# Reading a minibinder's interface with polyhydroxyalkanoic acid synthase

The surface this minibinder covers on bacterial polyhydroxyalkanoic acid synthase is built from helices, short stretches of strand and the loops between them. Leucines, phenylalanines and prolines make much of it nonpolar, with a few charged and polar side chains alongside. The binder lays its two helices, 65 residues in all, across this patch.

The target sequence, which may be a single domain of the enzyme: MPAISIKRRHKLDHKKAKAAAEKIARDLNKRFDLAYKWEGDHIAFERPGLSGSMHVGKTDVRLDVELSFLLFALKGPIEQQINKELDALFGKA

The starting binder: SGEAEAQALRQILISNRRAYIAALRSGKGKDPKKLRRAYEYSVELVYFFLRKVERKAARERAEKQ

This is the structural model for those sequences.
Amino acid sequence: MPAISIKRRHKLDHKKAKAAAEKIARDLNKRFDLAYKWEGDHIAFERPGLSGSMHVGKTDVRLDVELSFLLFALKGPIEQQINKELDALFGKA
Amino acid sequence: SGEAEAQALRQILISNRRAYIAALRSGKGKDPKKLRRAYEYSVELVYFFLRKVERKAARERAEKQ
Repeated sequence: MPAISIKRRHKLDHKKAKAAAEKIARDLNKRFDLAYKWEGDHIAFERPGLSGSMHVGKTDVRLDVELSFLLFALKGPIEQQINKELDALFGKA
Repeated sequence: SGEAEAQALRQILISNRRAYIAALRSGKGKDPKKLRRAYEYSVELVYFFLRKVERKAARERAEKQ
């Protein structure tokens, strides 16, 4: 079971939703050096101690993040930062 | 408060170092290079969040003057 699991509904068309998701991934790469790549309709991302995926559906986006035991105490701050990014581009839940 | 959040983050740094050393001693995850890189990343993240919290606390203090 992932440490962080977030689902947000959105009303963007699918192309715009994927563009927003990639902007989040680029911001995370810039801020946290988090490598990412597209695999169809989802972005896989990884850094030592952290891995995750963001699936961009036609009406929602789903984000799952796994944290190593070394990062688990940071779950709250990490989740808060992710929610802030999602709010900015997909709107608040 | 920002000072309380900063102290909590510093405690995370301390506990993470202890957990890392314990994992090395136990031999868990037989890949010490990957374990070290994960630990280094956790330290980077704590300092990232610490800077944000400390800047917020300093701004709040200045606004009360």

All structures and effects on binding described here are computed by a structure prediction model, not measured in a laboratory. Each variant is compared with the parent sequence, meaning the best design up to that point.

## p.Val46Phe

Q: What happens when binder Val46, in the second helix, grows into a phenylalanine?

A: The variant is far inferior by the score. Valine rests against target Leu74, whereas with phenylalanine the binder cannot be placed reliably, so there are no new contacts to interpret. The ring may simply be too large for the space. The parent sequence stays.

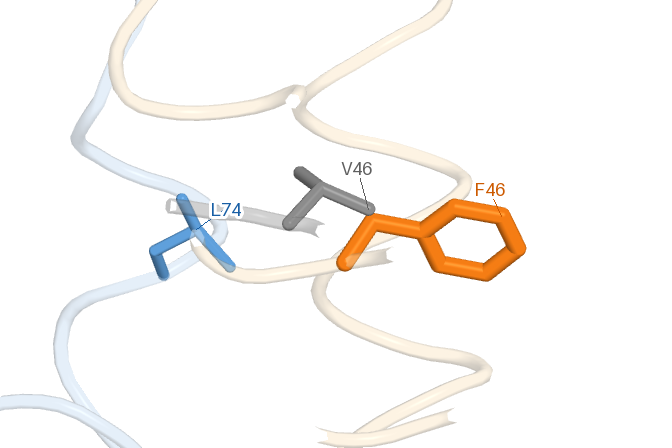
Close-up of p.Val46Phe laid onto the parent's pose, with the old side chain gray, the new one orange and target Leu74 blue. Each close-up shows one of several predicted models, with close polar atoms joined by dashes; the text follows the consensus of the predictions, so the two can differ.

## p.Val46Gly

Q: And if the same valine becomes glycine, which has no side chain?

A: This replacement is predicted to boost binding greatly. Gly46 only grazes target Leu74, and binder Leu45 loses target Leu71 and Leu74. However, binder Tyr39 now reaches target Leu70, and binder Tyr41 hydrogen-bonds to the backbone of target Phe32. Removing bulk plausibly lets the helix settle differently, outweighing glycine's usual cost to a helix. This becomes the parent sequence.

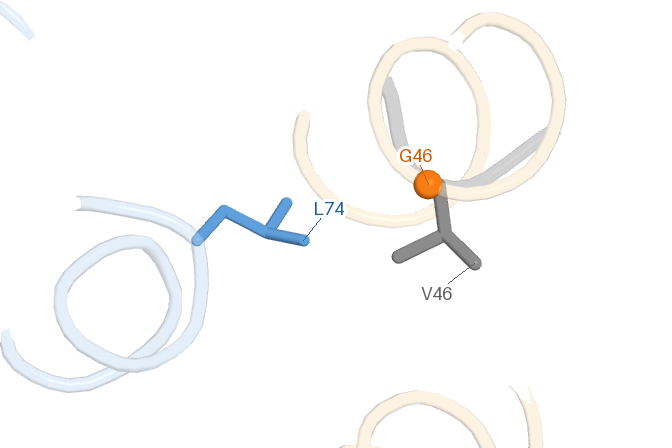
The p.Val46Gly replacement beside target Leu74.

## p.Gly29Tyr + p.Glu44Lys

Q: What follows from pairing a tyrosine at binder loop position 29 with a charge reversal at position 44 in the second helix?

A: The pair is superior by the score, and both replacements are carried forward. Gly29 has no steady partner, while Tyr29 lies against target Phe69. Position 44 trades a salt bridge with target Arg47 for one with target Asp33. Either the added aromatic packing or the new charge pairing could help, and this variant cannot separate them.

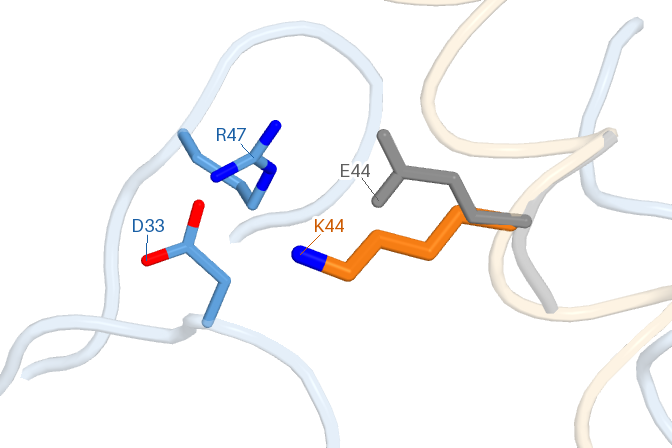
The p.Glu44Lys replacement with target Asp33 and Arg47.

## p.Tyr39Asn

Q: How does the binder fare with asparagine in place of Tyr39 in its second helix?

A: The change is predicted to diminish binding, so Tyr39 stays. Its ring leans on target Leu70, which the shorter, polar asparagine hardly reaches. Binder Asn16 also stops packing against that leucine. The likely cost is a nonpolar target side chain left less well covered.

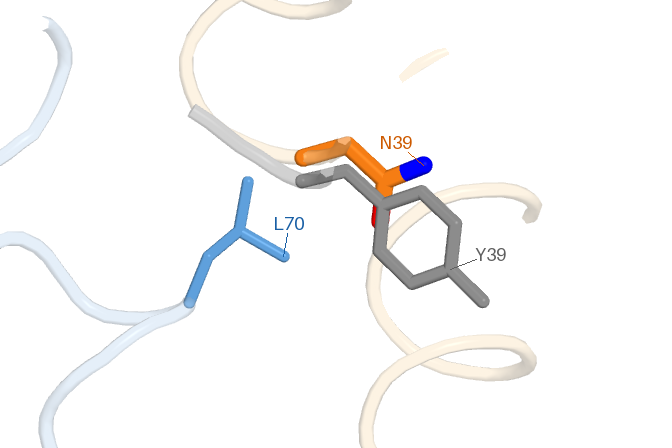
The p.Tyr39Asn replacement next to target Leu70.

## p.Lys64Arg

Q: Does it matter whether lysine or arginine occupies binder position 64, at the end of the second helix?

A: The two are about level by the score. Neither makes a lasting contact with the target, and the positive charge is preserved, so the interface presumably sees little difference. The parent sequence keeps Lys64.

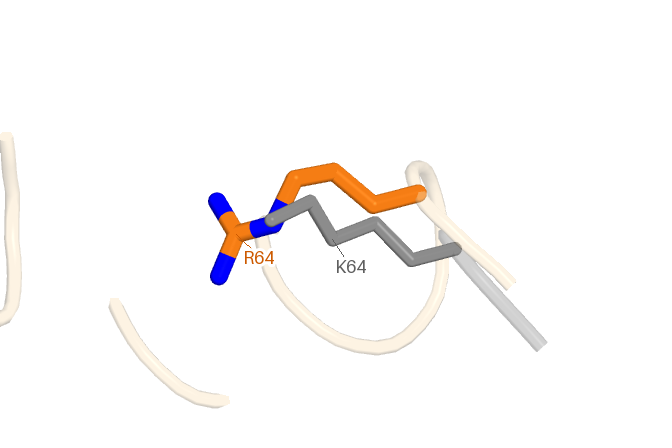
The p.Lys64Arg replacement, with no target residue near enough to draw.

## p.Ser42Asp

Q: What does aspartate do in place of binder Ser42, midway along the second helix?

A: It is predicted to destabilize the complex severely. The small, neutral serine fits against target Leu70 and Leu71, while the aspartate variant yields no trustworthy arrangement of the two proteins. A reasonable inference is that a carboxylate pays heavily for shedding water beside leucines, which offer it no polar partner. Ser42 is retained.

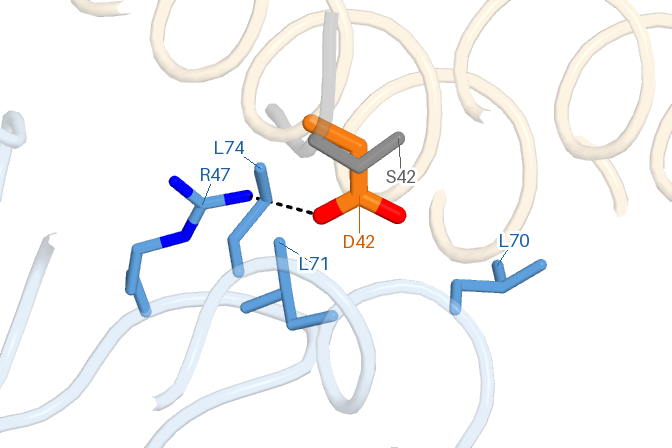
The p.Ser42Asp replacement with target Arg47, Leu70, Leu71 and Leu74.

## p.Tyr41Trp

Q: Suppose binder Tyr41, in the second helix, becomes the larger tryptophan: what changes?

A: Predicted binding is essentially unchanged, and the parent sequence stands. Both residues hydrogen-bond to the backbone of target Phe32 and touch target Phe32, Arg47, Leu50 and Leu71. Binder Lys34 gains target Pro48, while binder Ser42, Lys44 and Phe49 lose target Leu70, Asp33 and Phe32, respectively. These shifts may cancel, or each may matter little.

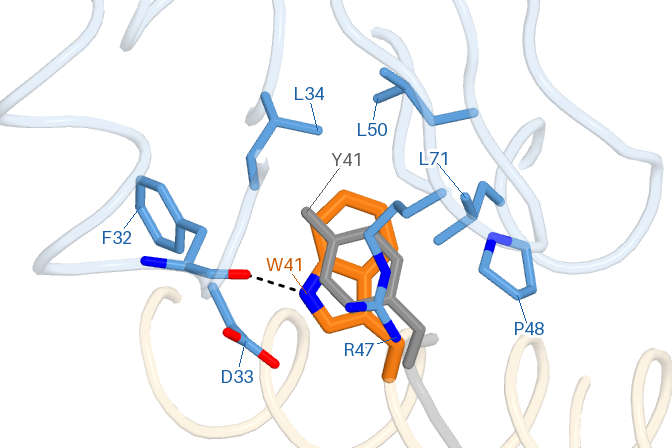
The p.Tyr41Trp replacement among target residues including Phe32, Arg47, Leu50 and Leu71.

## p.Phe49Ile

Q: How does isoleucine compare with phenylalanine at binder position 49, further along the second helix?

A: By the score it is far inferior. Phe49 spans target Phe32, Pro77, Ile78 and Gln81, but isoleucine keeps only Pro77. Binder Phe48 picks up target Arg31, and binder Ser42 loses target Leu70. Being hydrophobic seems insufficient here without the ring's reach and breadth. Phe49 remains.

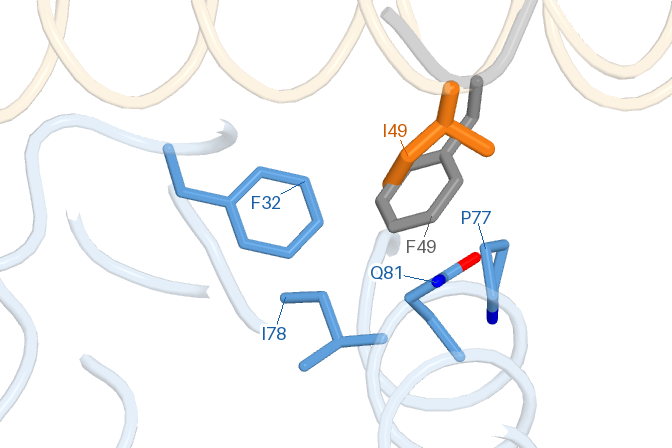
The p.Phe49Ile replacement with target Phe32, Pro77, Ile78 and Gln81.

## p.Leu35Tyr

Q: What is the effect of exchanging binder Leu35, early in the second helix, for tyrosine?

A: The exchange is predicted to diminish binding sharply, and it is not kept. Tyrosine meets target Phe69 and Leu70 just as leucine does, but binder Ala23 and Tyr29 both lose their hold on target Phe69. The larger side chain may crowd out its own neighbours around that ring.

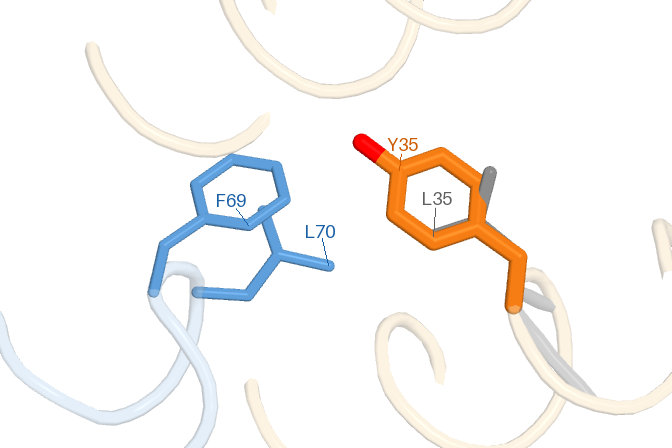
The p.Leu35Tyr replacement beside target Phe69 and Leu70.

## p.Asn16Asp

Q: Turning to the binder's first helix, what if Asn16 becomes the similarly shaped aspartate?

A: The variant is predicted to destabilize the complex strongly. Both side chains touch target Leu70, but only asparagine hydrogen-bonds to its backbone. An amide can donate a hydrogen to a backbone carbonyl and a carboxylate cannot, so the binder probably swaps a useful bond for an unpaired charge. Asn16 stays.

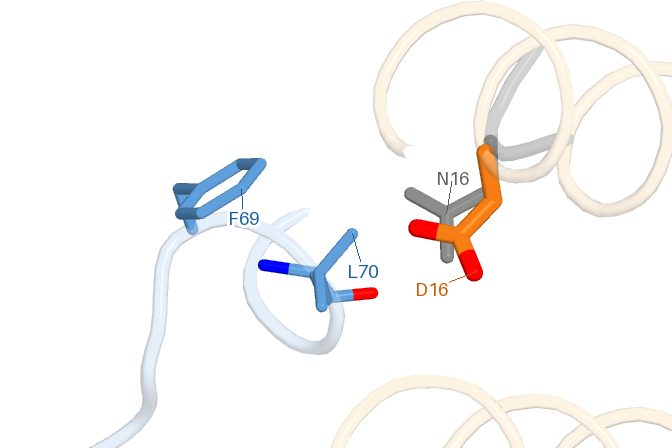
The p.Asn16Asp replacement near target Phe69 and Leu70.

## p.Asn16Leu

Q: What about nonpolar leucine in place of that same asparagine?

A: Leucine is far inferior by the score, and Asn16 again stays. Contact with target Leu70 survives without the hydrogen bond. Binder Leu45 gains target Leu74, but binder Tyr39 and Ser42 lose target Leu70, and binder Arg37 loses target Pro48. Since the charged and nonpolar replacements both forfeit the backbone bond, that bond is the likeliest reason asparagine is favored.

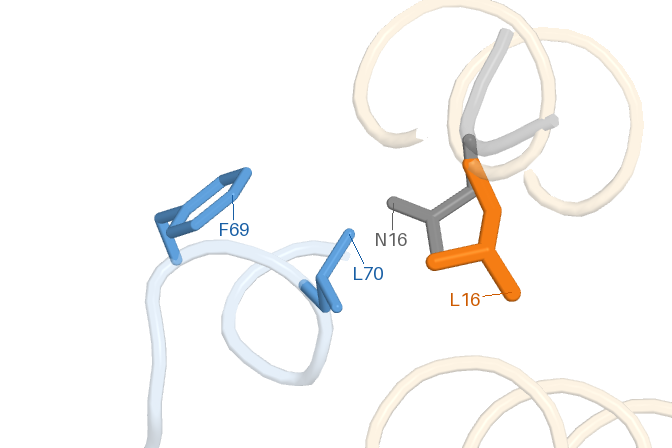
The p.Asn16Leu replacement near target Phe69 and Leu70.

## p.Ala38Ser

Q: What comes of adding a hydroxyl to binder Ala38 in the second helix, making it serine?

A: There is no appreciable change in predicted binding. Alanine sits against target Pro48, while serine instead hydrogen-bonds to target Ser68, and binder Ala23 loses target Phe69. The new bond may only repay the lost packing and the cost of taking a hydroxyl out of water. The parent sequence keeps alanine.

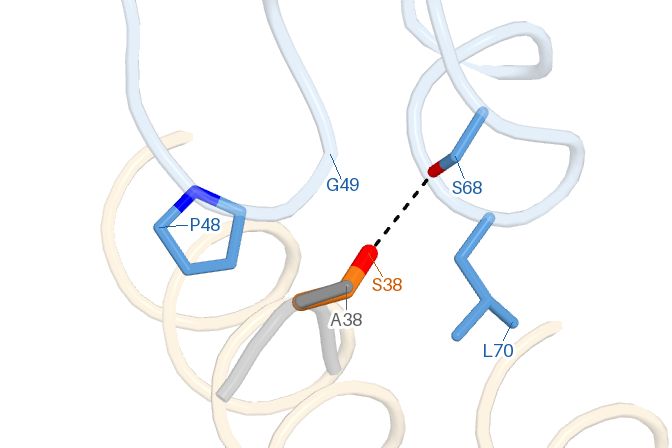
The p.Ala38Ser replacement with target Pro48, Gly49, Ser68 and Leu70.

## p.Ala38Tyr

Q: And how does tyrosine fare in place of binder Ala38?

A: It is predicted to diminish binding greatly. Tyrosine extends beyond target Pro48 to Gly49 and Ser68, yet binder Ala23, Arg37 and Tyr39 lose target Phe69, Pro48 and Leu70, respectively. With serine tolerated, size is the probable problem: the ring may prop the surfaces apart even as it gains contacts of its own. Ala38 remains.

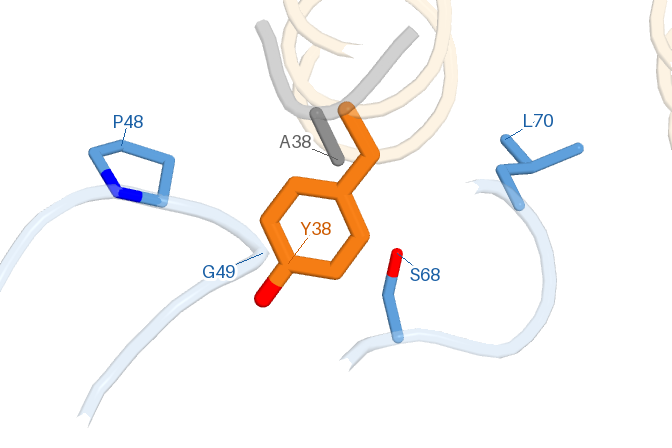
The p.Ala38Tyr replacement with target Pro48, Gly49, Ser68 and Leu70.

## p.Tyr41Leu

Q: What happens when binder Tyr41 exchanges its aromatic ring for the branched chain of leucine?

A: The replacement is predicted to stabilize the complex, and it enters the parent sequence. Leucine gives up the backbone hydrogen bond to target Phe32, but still nestles among target Phe32, Arg47, Leu50 and Leu71, and adds Gly49. Binder Arg37 gains a backbone hydrogen bond with target Arg47, while binder Lys34 and Phe48 reach target Pro48 and Gln81, respectively.

In return, binder Tyr39 and Ser42 lose target Leu70, and binder Lys44 loses its salt bridge to target Asp33. Given that tryptophan only matches tyrosine, a compact nonpolar side chain may seat the helix better than either ring.

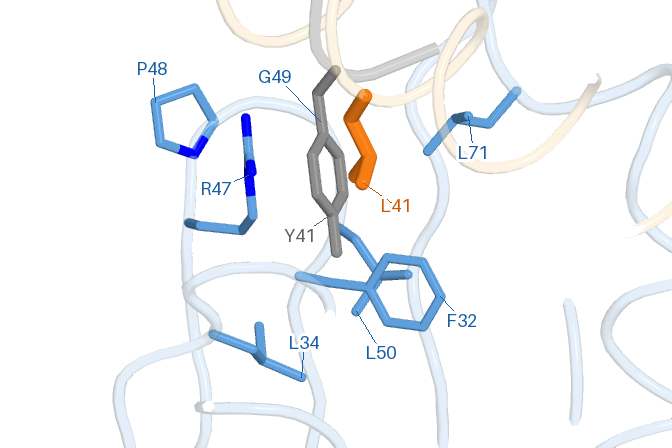
The p.Tyr41Leu replacement among target residues including Phe32, Arg47, Gly49, Leu50 and Leu71.

## p.Lys64Arg in the Leu41 background

Q: With Leu41 in place, what does arginine do at binder position 64?

A: The variant again roughly ties with its parent by the score. Neither lysine nor arginine engages the target steadily from this end of the helix, so Lys64 is left as it is.

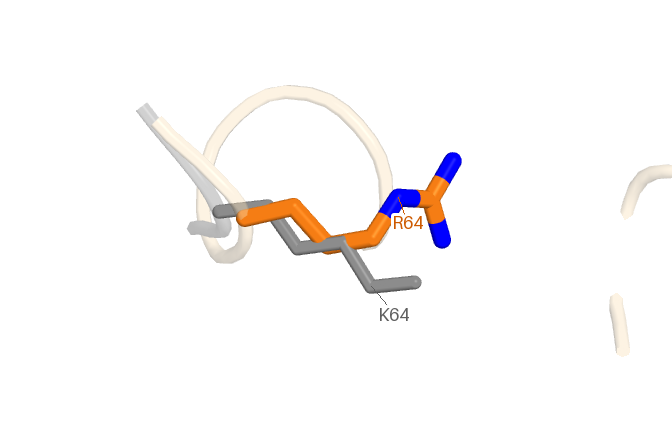
The p.Lys64Arg replacement, with no target residue within drawing distance.

## p.Phe49Met

Q: How does flexible methionine compare with binder Phe49?

A: Methionine is inferior by the score, so phenylalanine stays. It holds target Pro77 and Ile78 but misses Gln81. Binder Leu9 and Lys52 gain target Pro77 and Gln81, respectively, and binder Lys34 loses target Pro48. Methionine preserves more of the ring's contacts than isoleucine does, which may explain its smaller penalty, although the two have different parents.

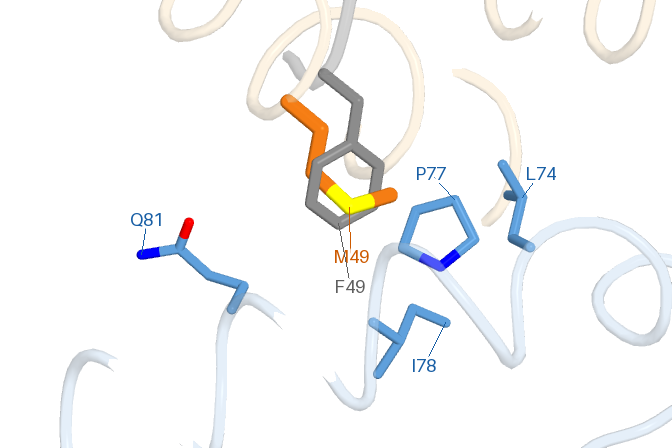
The p.Phe49Met replacement with target Leu74, Pro77, Ile78 and Gln81.

## p.Arg37Lys

Q: What if binder Arg37, in the second helix, becomes lysine?

A: Predicted binding stays about the same, and Arg37 is retained. Lysine preserves the backbone hydrogen bond with target Arg47 and the packing against target Pro48. It loses the salt bridge to target Asp33, but also avoids a close approach to the positive charge of target Arg47. The lost attraction and relieved repulsion may offset each other.

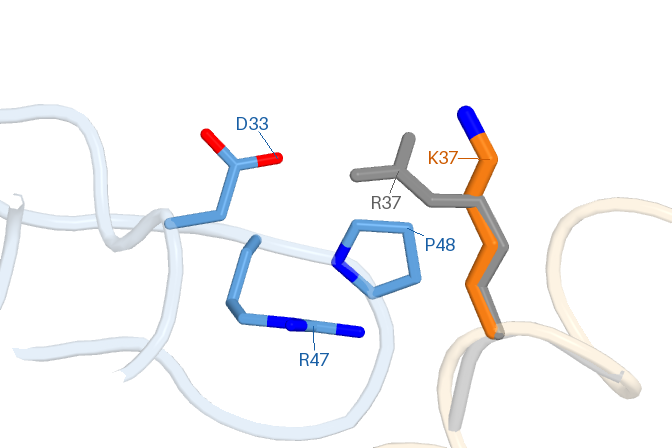
The p.Arg37Lys replacement with target Asp33, Arg47 and Pro48.

## p.Gly46Tyr

Q: What results from placing tyrosine at binder position 46, now a glycine?

A: The variant is predicted to destabilize the complex greatly, so Gly46 stays. Glycine brushes target Leu74, whereas tyrosine finds no consistent partner. These contacts alone do not explain so large a loss, but the phenylalanine and valine results also suggest that bulk here hinders the helix's approach.

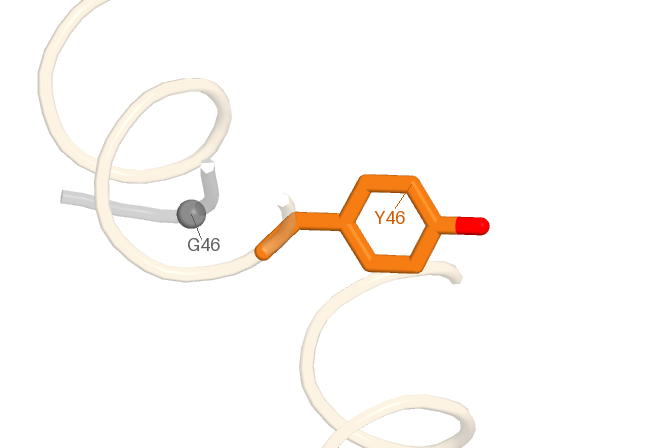
The p.Gly46Tyr replacement with the parent binder laid onto the new pose and no target residue close enough to draw.

## What this target wants from a binder

The best design overall carries p.Gly29Tyr + p.Tyr41Leu + p.Glu44Lys + p.Val46Gly. It is far superior to the start by the score, and its interface is predicted with confidence.

Its sequence: SGEAEAQALRQILISNRRAYIAALRSGKYKDPKKLRRAYELSVKLGYFFLRKVERKAARERAEKQ

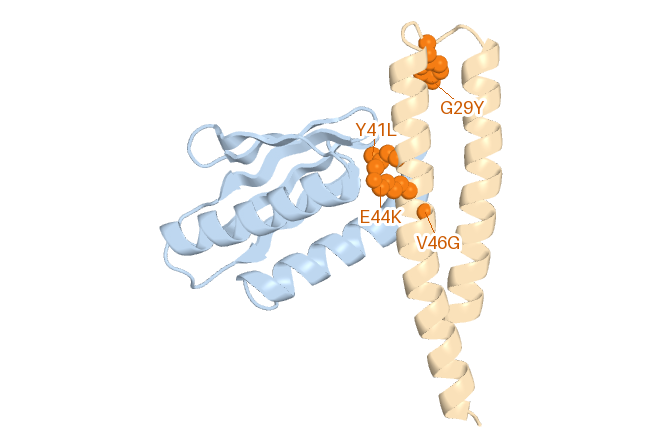
The whole final complex, with the target pale blue, the binder pale orange and the side chains that differ from the start as orange spheres.

The predictions favor a mostly nonpolar face with carefully matched side-chain sizes. On the binder's second helix, they favor leucine at 41, among target Phe32, Leu50 and Leu71, and phenylalanine at 49, across target Pro77, Ile78 and Gln81. Leucine at binder position 35 covers target Phe69 and appears to leave room for binder Tyr29, whose benefit is seen only together with Lys44. Binder Ile12, Tyr20, Leu45 and Phe48 add further packing, though no variant tests them.

Between these larger residues, the predictions favor small ones: glycine at binder position 46, alanine or serine at 38, and serine over aspartate at 42. The best-supported polar contact runs from binder Asn16 to the backbone of target Leu70. Salt bridges to target Asp33 appear dispensable, and lysine and arginine serve about equally at binder positions 37 and 64.

The changes to avoid in the binder, according to the predictions, are aromatic bulk at 35, 38 or 46, a negative charge at 42, loss of the amide at 16, asparagine at 39 and loss of the ring at 49. On this surface, a side chain's effect on its neighbours' fit seems to count as much as the contacts it makes itself.